Client: My target is a DNA-binding helix-turn-helix protein from the Terrabacteria group, possibly just one domain of it: MNKEEWYMKLGNSLFQARRKSGLSQEAVAEKLGVSRQTVSKWETDETVPDICQSKKMAVFYNMTLDDLIDFDLEQNKIQEIIEKRMNLWKKN

The starting nanobody is: QVQLVESGGGLVQPRGSLRLSCAASGFISSINYVSWYRQAPGKEREMVSTINIKKGIKNYSDSVKGRFTISRDNAKNTVYLHMNSLKPEDTAVYYCNANTDDEEPWGQGTQVTVSS

Predicted starting complex, target first:
Amino acid sequence: MNKEEWYMKLGNSLFQARRKSGLSQEAVAEKLGVSRQTVSKWETDETVPDICQSKKMAVFYNMTLDDLIDFDLEQNKIQEIIEKRMNLWKKN
Amino acid sequence: QVQLVESGGGLVQPRGSLRLSCAASGFISSINYVSWYRQAPGKEREMVSTINIKKGIKNYSDSVKGRFTISRDNAKNTVYLHMNSLKPEDTAVYYCNANTDDEEPWGQGTQVTVSS
Repeated sequence: MNKEEWYMKLGNSLFQARRKSGLSQEAVAEKLGVSRQTVSKWETDETVPDICQSKKMAVFYNMTLDDLIDFDLEQNKIQEIIEKRMNLWKKN
Repeated sequence: QVQLVESGGGLVQPRGSLRLSCAASGFISSINYVSWYRQAPGKEREMVSTINIKKGIKNYSDSVKGRFTISRDNAKNTVYLHMNSLKPEDTAVYYCNANTDDEEPWGQGTQVTVSS
């Protein structure tokens, strides 16, 4: 995996952590004092939350900041290995 | 506005396979993620799998890893959940959900029943 692809997956990690927590984008936005669109832009990698916002989200989602930032990377690697070994390759 | 319609549910034997479809219509260019959730009677709705539409990143819950795969067909604006090695505990109503620029709509749900 390209090292530069790592940092471009932050939005997906934020999305997955939020969905696992059961909170809507609107609920997170209200807790942080930002618009829903701001949260959406973070989750699509259009903008990046600051450290304070990221820490607050980690608290809301009941995880460490490190786990929040890396949430997706571990999950994707494991599933890609499984799909490759099971020969279940699909386009998209 | 985005509308989602699930299909492909049904009755299946243990260790069997099933493919669910989530067809999207409306402002589909606004869709960022598509997710599958499921809810068994008396239980809370739980996330099963997600796909990031633009980047193709896929995620799965621990309970389905290695058995389910999510994929998409851009020409049909449809996301699939390929379910293999089905177990009775997979019995639930499966819901498709999208995250868009403006809203997070849900489909109506499709029943999956795994019987002995």

How does it sit?

Consultant: Every structure and outcome here is a computed prediction, and none comes from an experiment. Numbering runs sequentially along each chain, without an antibody scheme.

The nanobody covers a mostly helical face. In CDR1, Y33 lies against target N12 and F15 and hydrogen-bonds to the backbone of target E43. In CDR2, T50 and N59 bond to target Q16, while K55 forms a salt bridge with D45 in a target loop. Framework Y37 and CDR3's N97 bond to target R19. Further along CDR3, N99 meets target F15 and Q25, the backbone engages target R36, and E104 pairs with target R18 and R19. Each variant is compared with the reference, the best design so far.

Client: What do N52→Q, I57→Q and K58→I in CDR2 do?

Consultant: They are predicted to boost binding greatly, so this becomes the reference. Q52 grazes target E43 and D45 as well as N12. Q57 stays against target N12 but loses isoleucine's contact with K9. K58 only brushed target N76, and I58 has no steady partner. These small shifts don't explain the gain.

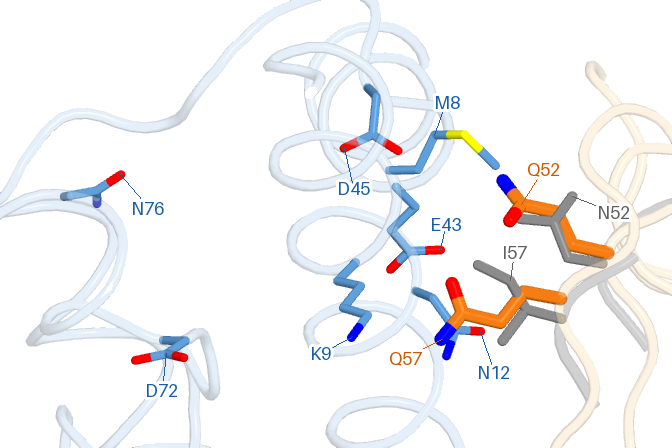
I57→Q and N52→Q near target K9, N12, E43 and D45, with old side chains gray, new ones orange and target residues blue. In every panel, a dashed line is a polar contact in that particular model; the text goes by what most predictions agree on, which may be fewer bonds.

Client: And Q57→N and N59→Y in CDR2, with D101→W in CDR3?

Consultant: Predicted binding is much weaker, and no reliable pose emerges. In the reference, Q57 rests on target N12, N59 hydrogen-bonds to target N12 and Q16, and D101's backbone bonds to target R36. A bulky tyrosine may not fit where the small amide makes those bonds.

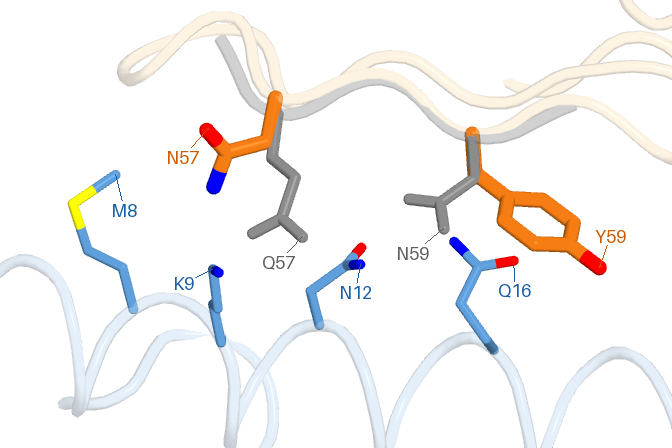
N59→Y and Q57→N laid onto the reference pose, near target N12 and Q16.

Client: How about Y33→V in CDR1 with N59→Q?

Consultant: That variant is predicted to bind far worse, with no dependable placement. Valine lacks the ring that covers target N12 and F15 and the hydroxyl that can reach E43. Glutamine keeps N59's amide but extends it, perhaps beyond its partners.

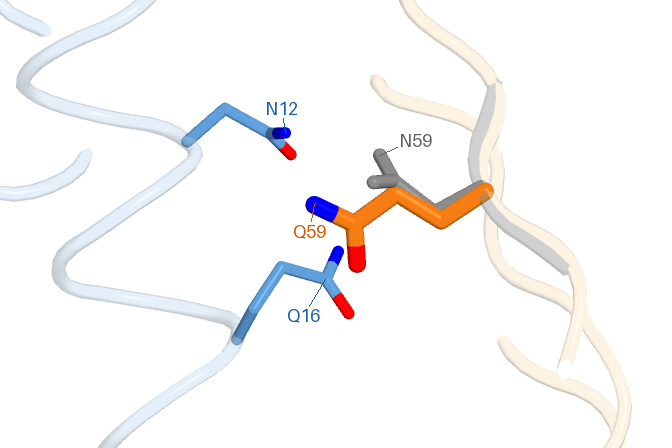
N59→Q laid onto the reference pose, beside target N12 and Q16.

Client: What about K55→Q in CDR2 with D101→Q?

Consultant: Predicted binding is sharply reduced, and the pose is uncertain. K55 lies against target M8 and pairs with D45, a salt bridge that neutral glutamine cannot make. D101 bonds through its backbone, so the lost lysine is the more obvious suspect.

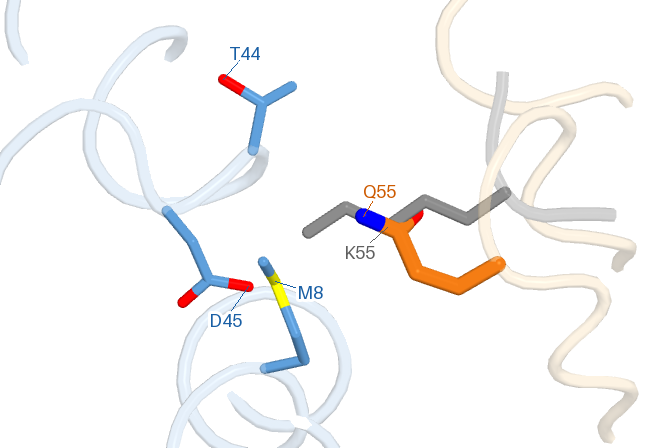
K55→Q near target M8, T44 and D45.

Client: Suppose we combine Y33→D with N99→Y and T100→S in CDR3?

Consultant: They are predicted to diminish binding severely, leaving no convincing pose. Aspartate puts a charge where Y33's ring covers target F15, near acidic E43. Tyrosine may be too large to reproduce N99's bond to target Q25. T100 only skims target Q25 and R36.

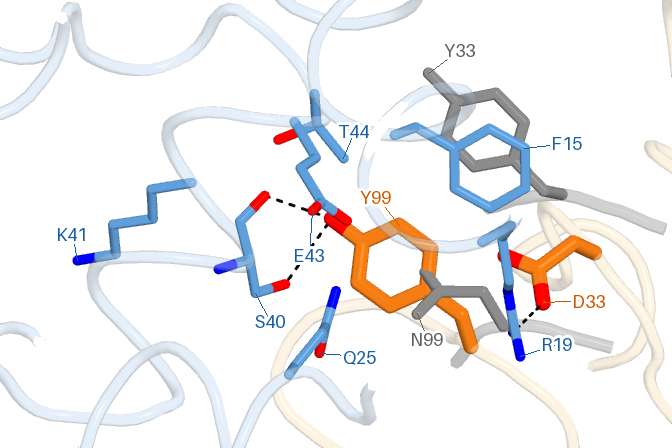
N99→Y and Y33→D near target F15, Q25 and E43.

Client: And Q57→H with CDR3's N97→D and D101→Q?

Consultant: Predicted binding is far weaker, and the nanobody cannot be placed reliably. Histidine changes the shape presented to target N12. N97 hydrogen-bonds to target R19, and aspartate would seem to suit an arginine, but charge matching evidently isn't enough in this combination.

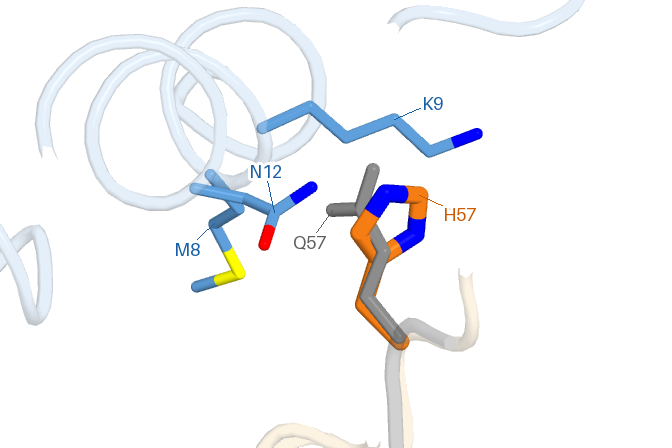
Q57→H near target M8, K9 and N12.

Client: What happens with N99→L and D102→Q in CDR3?

Consultant: The pair is predicted to bind much worse. Leucine lies against target F15 and Q25 but cannot make N99's hydrogen bond to Q25. Position 102 hardly meets target R36 either way. Elsewhere, binder N59 loses its bond to target Q16, while binder K65 gains one to target N76. Nonpolar contact seems a poor substitute for the amide at 99.

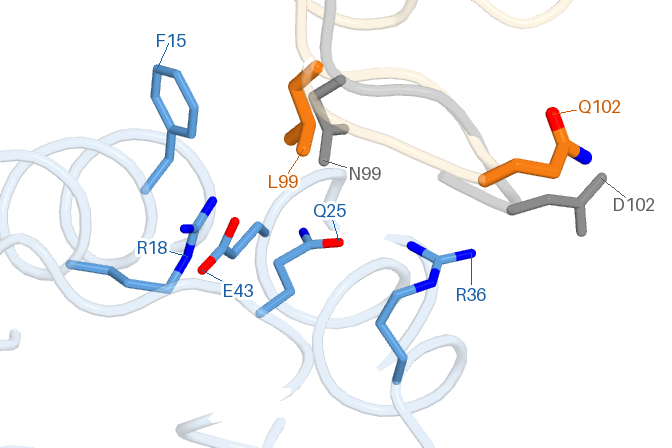
N99→L and D102→Q near target F15, Q25 and R36.

Client: What about Y33→S with D102→N?

Consultant: Predicted binding is greatly reduced, with no trustworthy pose. Serine has a hydroxyl, but probably can neither cover target F15 nor reach the E43 backbone as tyrosine does. D102 has only a glancing contact with target R36 to lose.

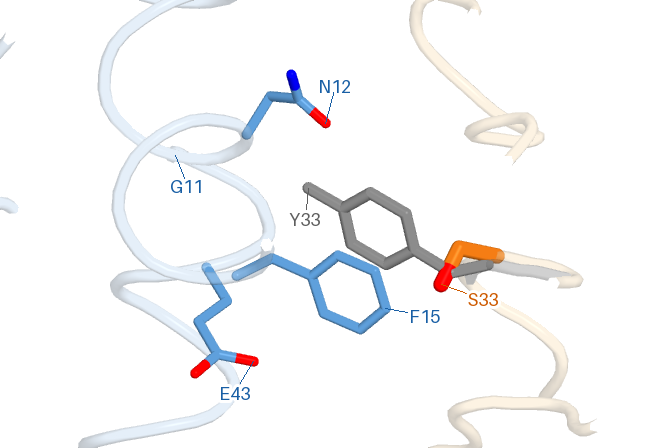
Y33→S laid onto the reference pose, near target N12, F15 and E43.

Client: And N99→V, D101→Q and D102→E together?

Consultant: This variant is predicted to bind far worse. V99 touches target F15, R19 and Q25, but the Q25 hydrogen bond is gone, as with leucine. Q101 keeps the backbone bond to target R36, and E102 just brushes R36 and Q37. Binder Y33 shifts its packing from target N12 to E43, binder N32 bonds to target S40, and binder E104 meets target S24. Those additions apparently don't compensate.

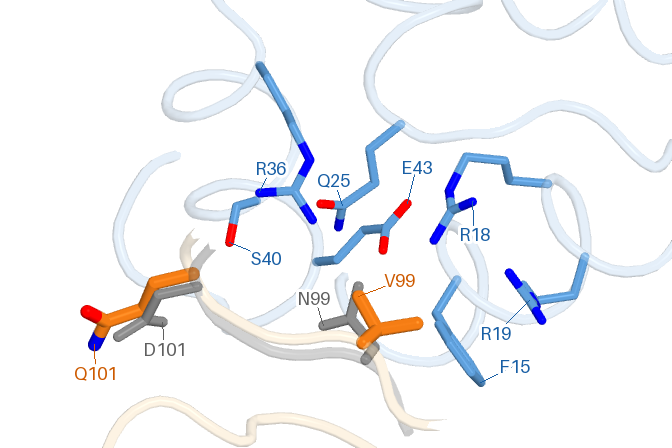
N99→V and D101→Q near target F15, R19, Q25 and R36.

Client: How do N32→T in CDR1 and Q52→E fare?

Consultant: Predicted binding is much weaker. T32 rests on target T44 as asparagine did, while E52 grazes target E43 and T44, bringing like charges together. Binder Y33 trades packing on target N12 for a hydrogen bond and leans on E43, and binder E104 meets target S24. Meanwhile binder N99 loses both target F15 and Q25, so the harm may lie away from the swaps.

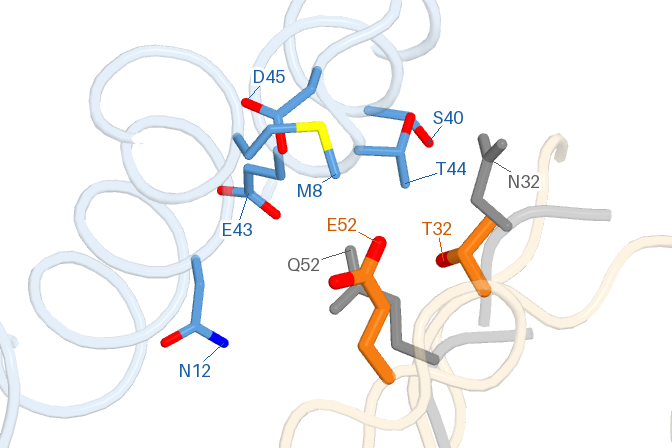
N32→T and Q52→E near target E43, T44 and D45.

Client: What of N32→Q, Y33→I and Q57→E?

Consultant: Together they are predicted to diminish binding heavily, and no clear pose forms. Isoleucine is hydrophobic enough for target F15 but lacks Y33's flat ring and its bond to E43. The other swaps lengthen the side chain at target T44 and add a charge beside target N12.

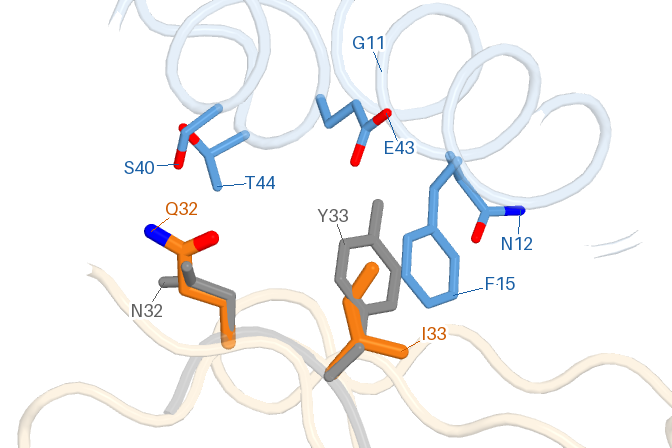
Y33→I and N32→Q laid onto the reference pose, near target F15, E43 and T44.

Client: And N59→L with D102→F?

Consultant: The variant is predicted to bind far worse, without a settled pose. Leucine is close to asparagine in size but cannot hydrogen-bond to target N12 or Q16, which suggests that polarity matters here. Phenylalanine also replaces an acid near target R36.

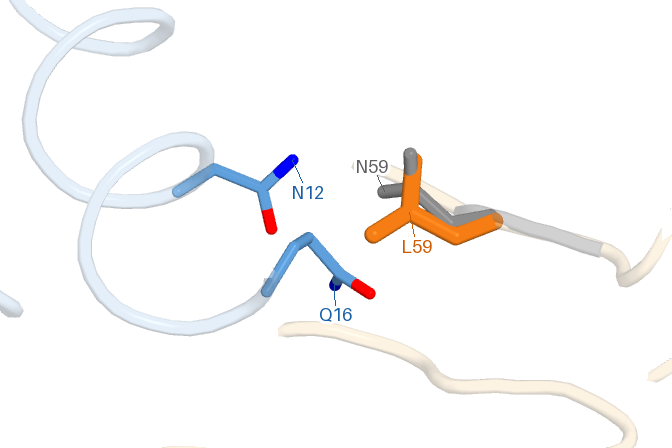
N59→L laid onto the reference pose, beside target N12 and Q16.

Client: What about Y33→H with Q57→E?

Consultant: Predicted binding is strongly reduced, and the placement is unreliable. Histidine offers a ring, but a smaller one that may not span target F15 and E43 as Y33 does. The new charge beside target N12 could also contribute.

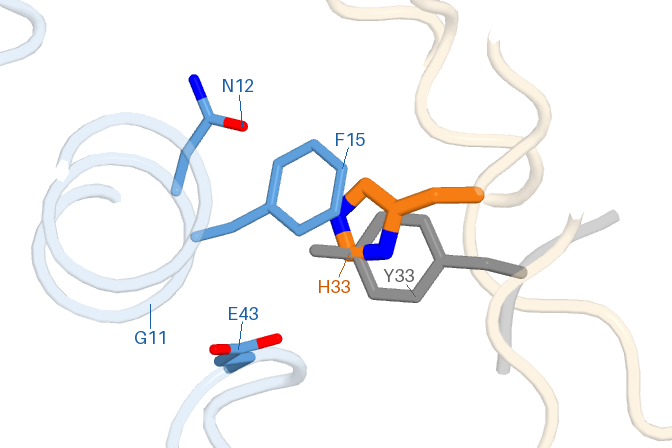
Y33→H near target N12, F15 and E43.

Client: And Y33→F with N97→Q?

Consultant: Predicted binding is much weaker, with no credible pose. Phenylalanine could still cover target F15 but has no hydroxyl for the E43 backbone. Glutamine's extra length may misplace the amide that bonds to target R19. Either change could be responsible.

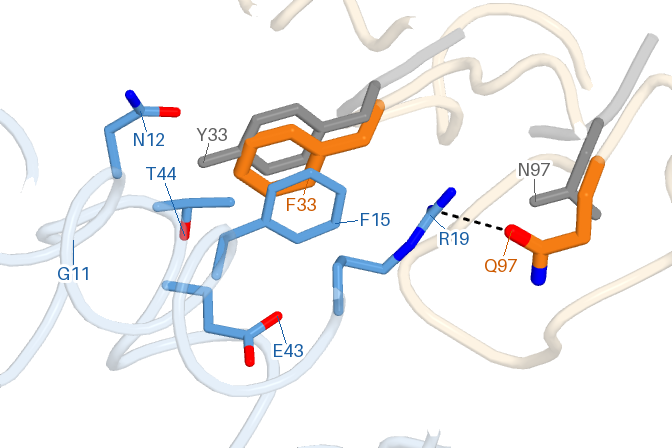
Y33→F and N97→Q near target F15, R19 and E43.

Client: How about T100→P and D102→E?

Consultant: They are predicted to bind far worse, and the pose is unresolved. Both original residues barely reach the target around R36, so their contacts explain little. Proline restricts the backbone and might distort CDR3 next to N99 and D101.

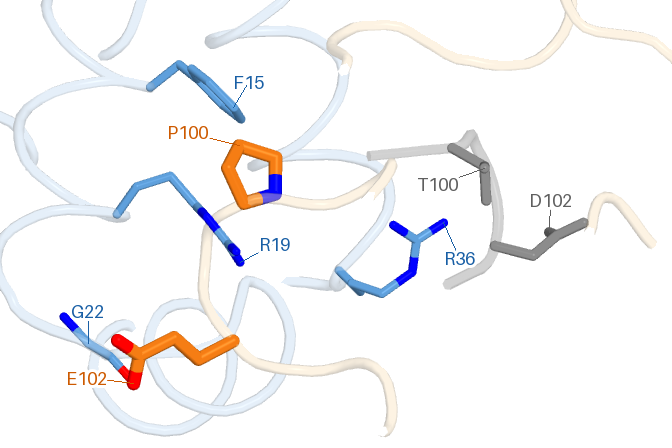
D102→E and T100→P laid onto the reference pose, near target R19 and R36.

Client: What do N32→H and D102→T give?

Consultant: Predicted binding is improved, and this variant becomes the reference. H32 lies against target T44 as asparagine did, and T102, like aspartate, only skims target R36. The ring may offer T44 more surface, but the contacts reveal no cause, and the credit belongs to the pair.

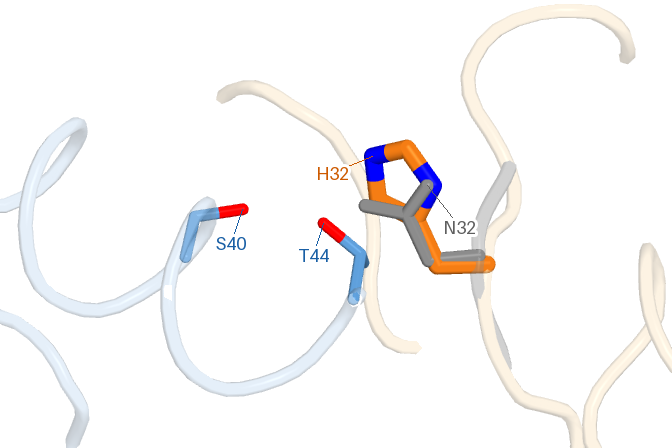
N32→H beside target S40 and T44.

Client: What about Y33→F with N99→G?

Consultant: The pair is predicted to diminish binding greatly, with no reliable pose. Y33 loses the hydroxyl for target E43, and glycine removes the side chain that meets target F15 and bonds to Q25. Glycine may also loosen CDR3.

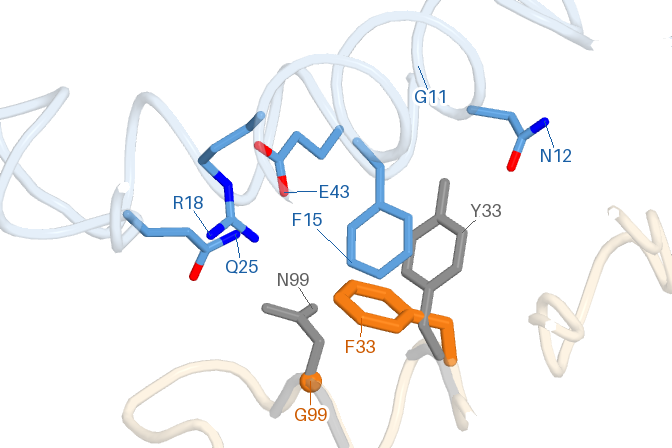
Y33→F and N99→G laid onto the reference pose, near target F15, Q25 and E43.

Client: And S35→Q in CDR1 with K55→Y?

Consultant: Predicted binding is far weaker, and the nanobody has no dependable placement. Tyrosine, like glutamine earlier, cannot preserve K55's salt bridge with target D45. S35 just grazes target F15, and a longer side chain might crowd it.

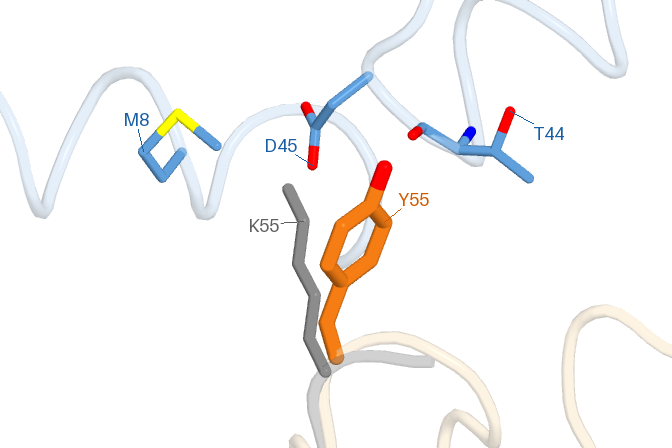
K55→Y laid onto the reference pose, near target M8, T44 and D45.

Client: What about Q57→I with E103→D in CDR3?

Consultant: That variant is predicted to bind better and becomes the reference. Q57 lay against target K9 and N12 in the previous reference, whereas the restored isoleucine keeps only N12. Either acid at 103 barely reaches target R36, and binder Y37 stops packing against target R19, though their hydrogen bond remains. The contacts don't account for the gain.

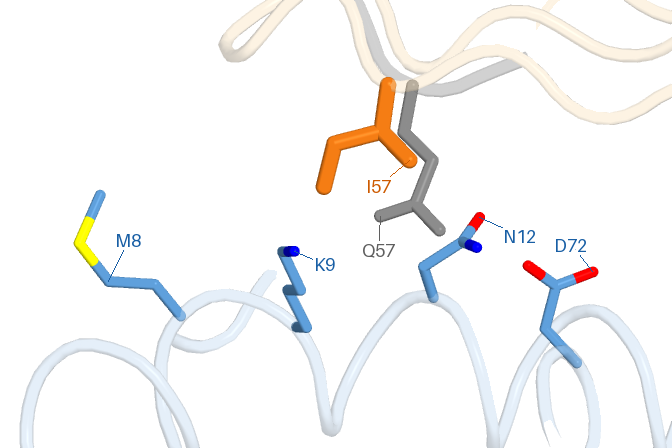
Q57→I near target K9, N12 and D72.

Client: Which design is best overall?

Consultant: That last variant, which has a confidently modelled interface and is predicted to bind far better than the start. It carries N32→H, N52→Q, K58→I, D102→T and E103→D, with position 57 back at isoleucine.

Its sequence is: QVQLVESGGGLVQPRGSLRLSCAASGFISSIHYVSWYRQAPGKEREMVSTIQIKKGIINYSDSVKGRFTISRDNAKNTVYLHMNSLKPEDTAVYYCNANTDTDEPWGQGTQVTVSS

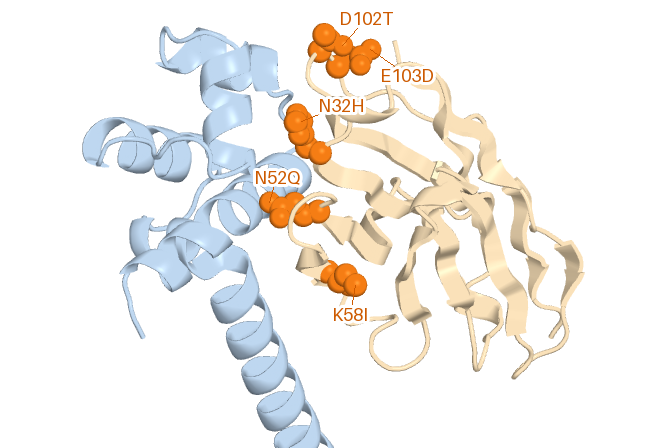
The final complex, with the target pale blue, the binder pale orange and side chains that differ from the start as orange spheres.

Client: So what does this target want from a binder?

Consultant: The predictions favor precisely placed polar groups around target F15, although swaps always came in groups, so individual roles are inferred. Tyrosine at binder position 33 covers target N12 and F15 while bonding to the E43 backbone. Short amides suit 59, 97 and 99, for hydrogen bonds to target N12 and Q16, to R19 and to Q25, respectively. Binder T50 and Y37 add bonds to target Q16 and R19. Charge complements the site through a lysine at 55 for target D45 and a glutamate at 104 for target R18 and R19, while the CDR3 backbone from 100 to 102 holds target R36.

The predicted gains come from combinations at lightly engaged positions, ending with H32, Q52, I57, I58, T102 and D103 on the binder. The predictions argue against replacing Y33, even with another ring, neutralizing K55, or making those short amides larger or nonpolar. They also suggest caution with glycine or proline in CDR3 and with an added acid near target E43.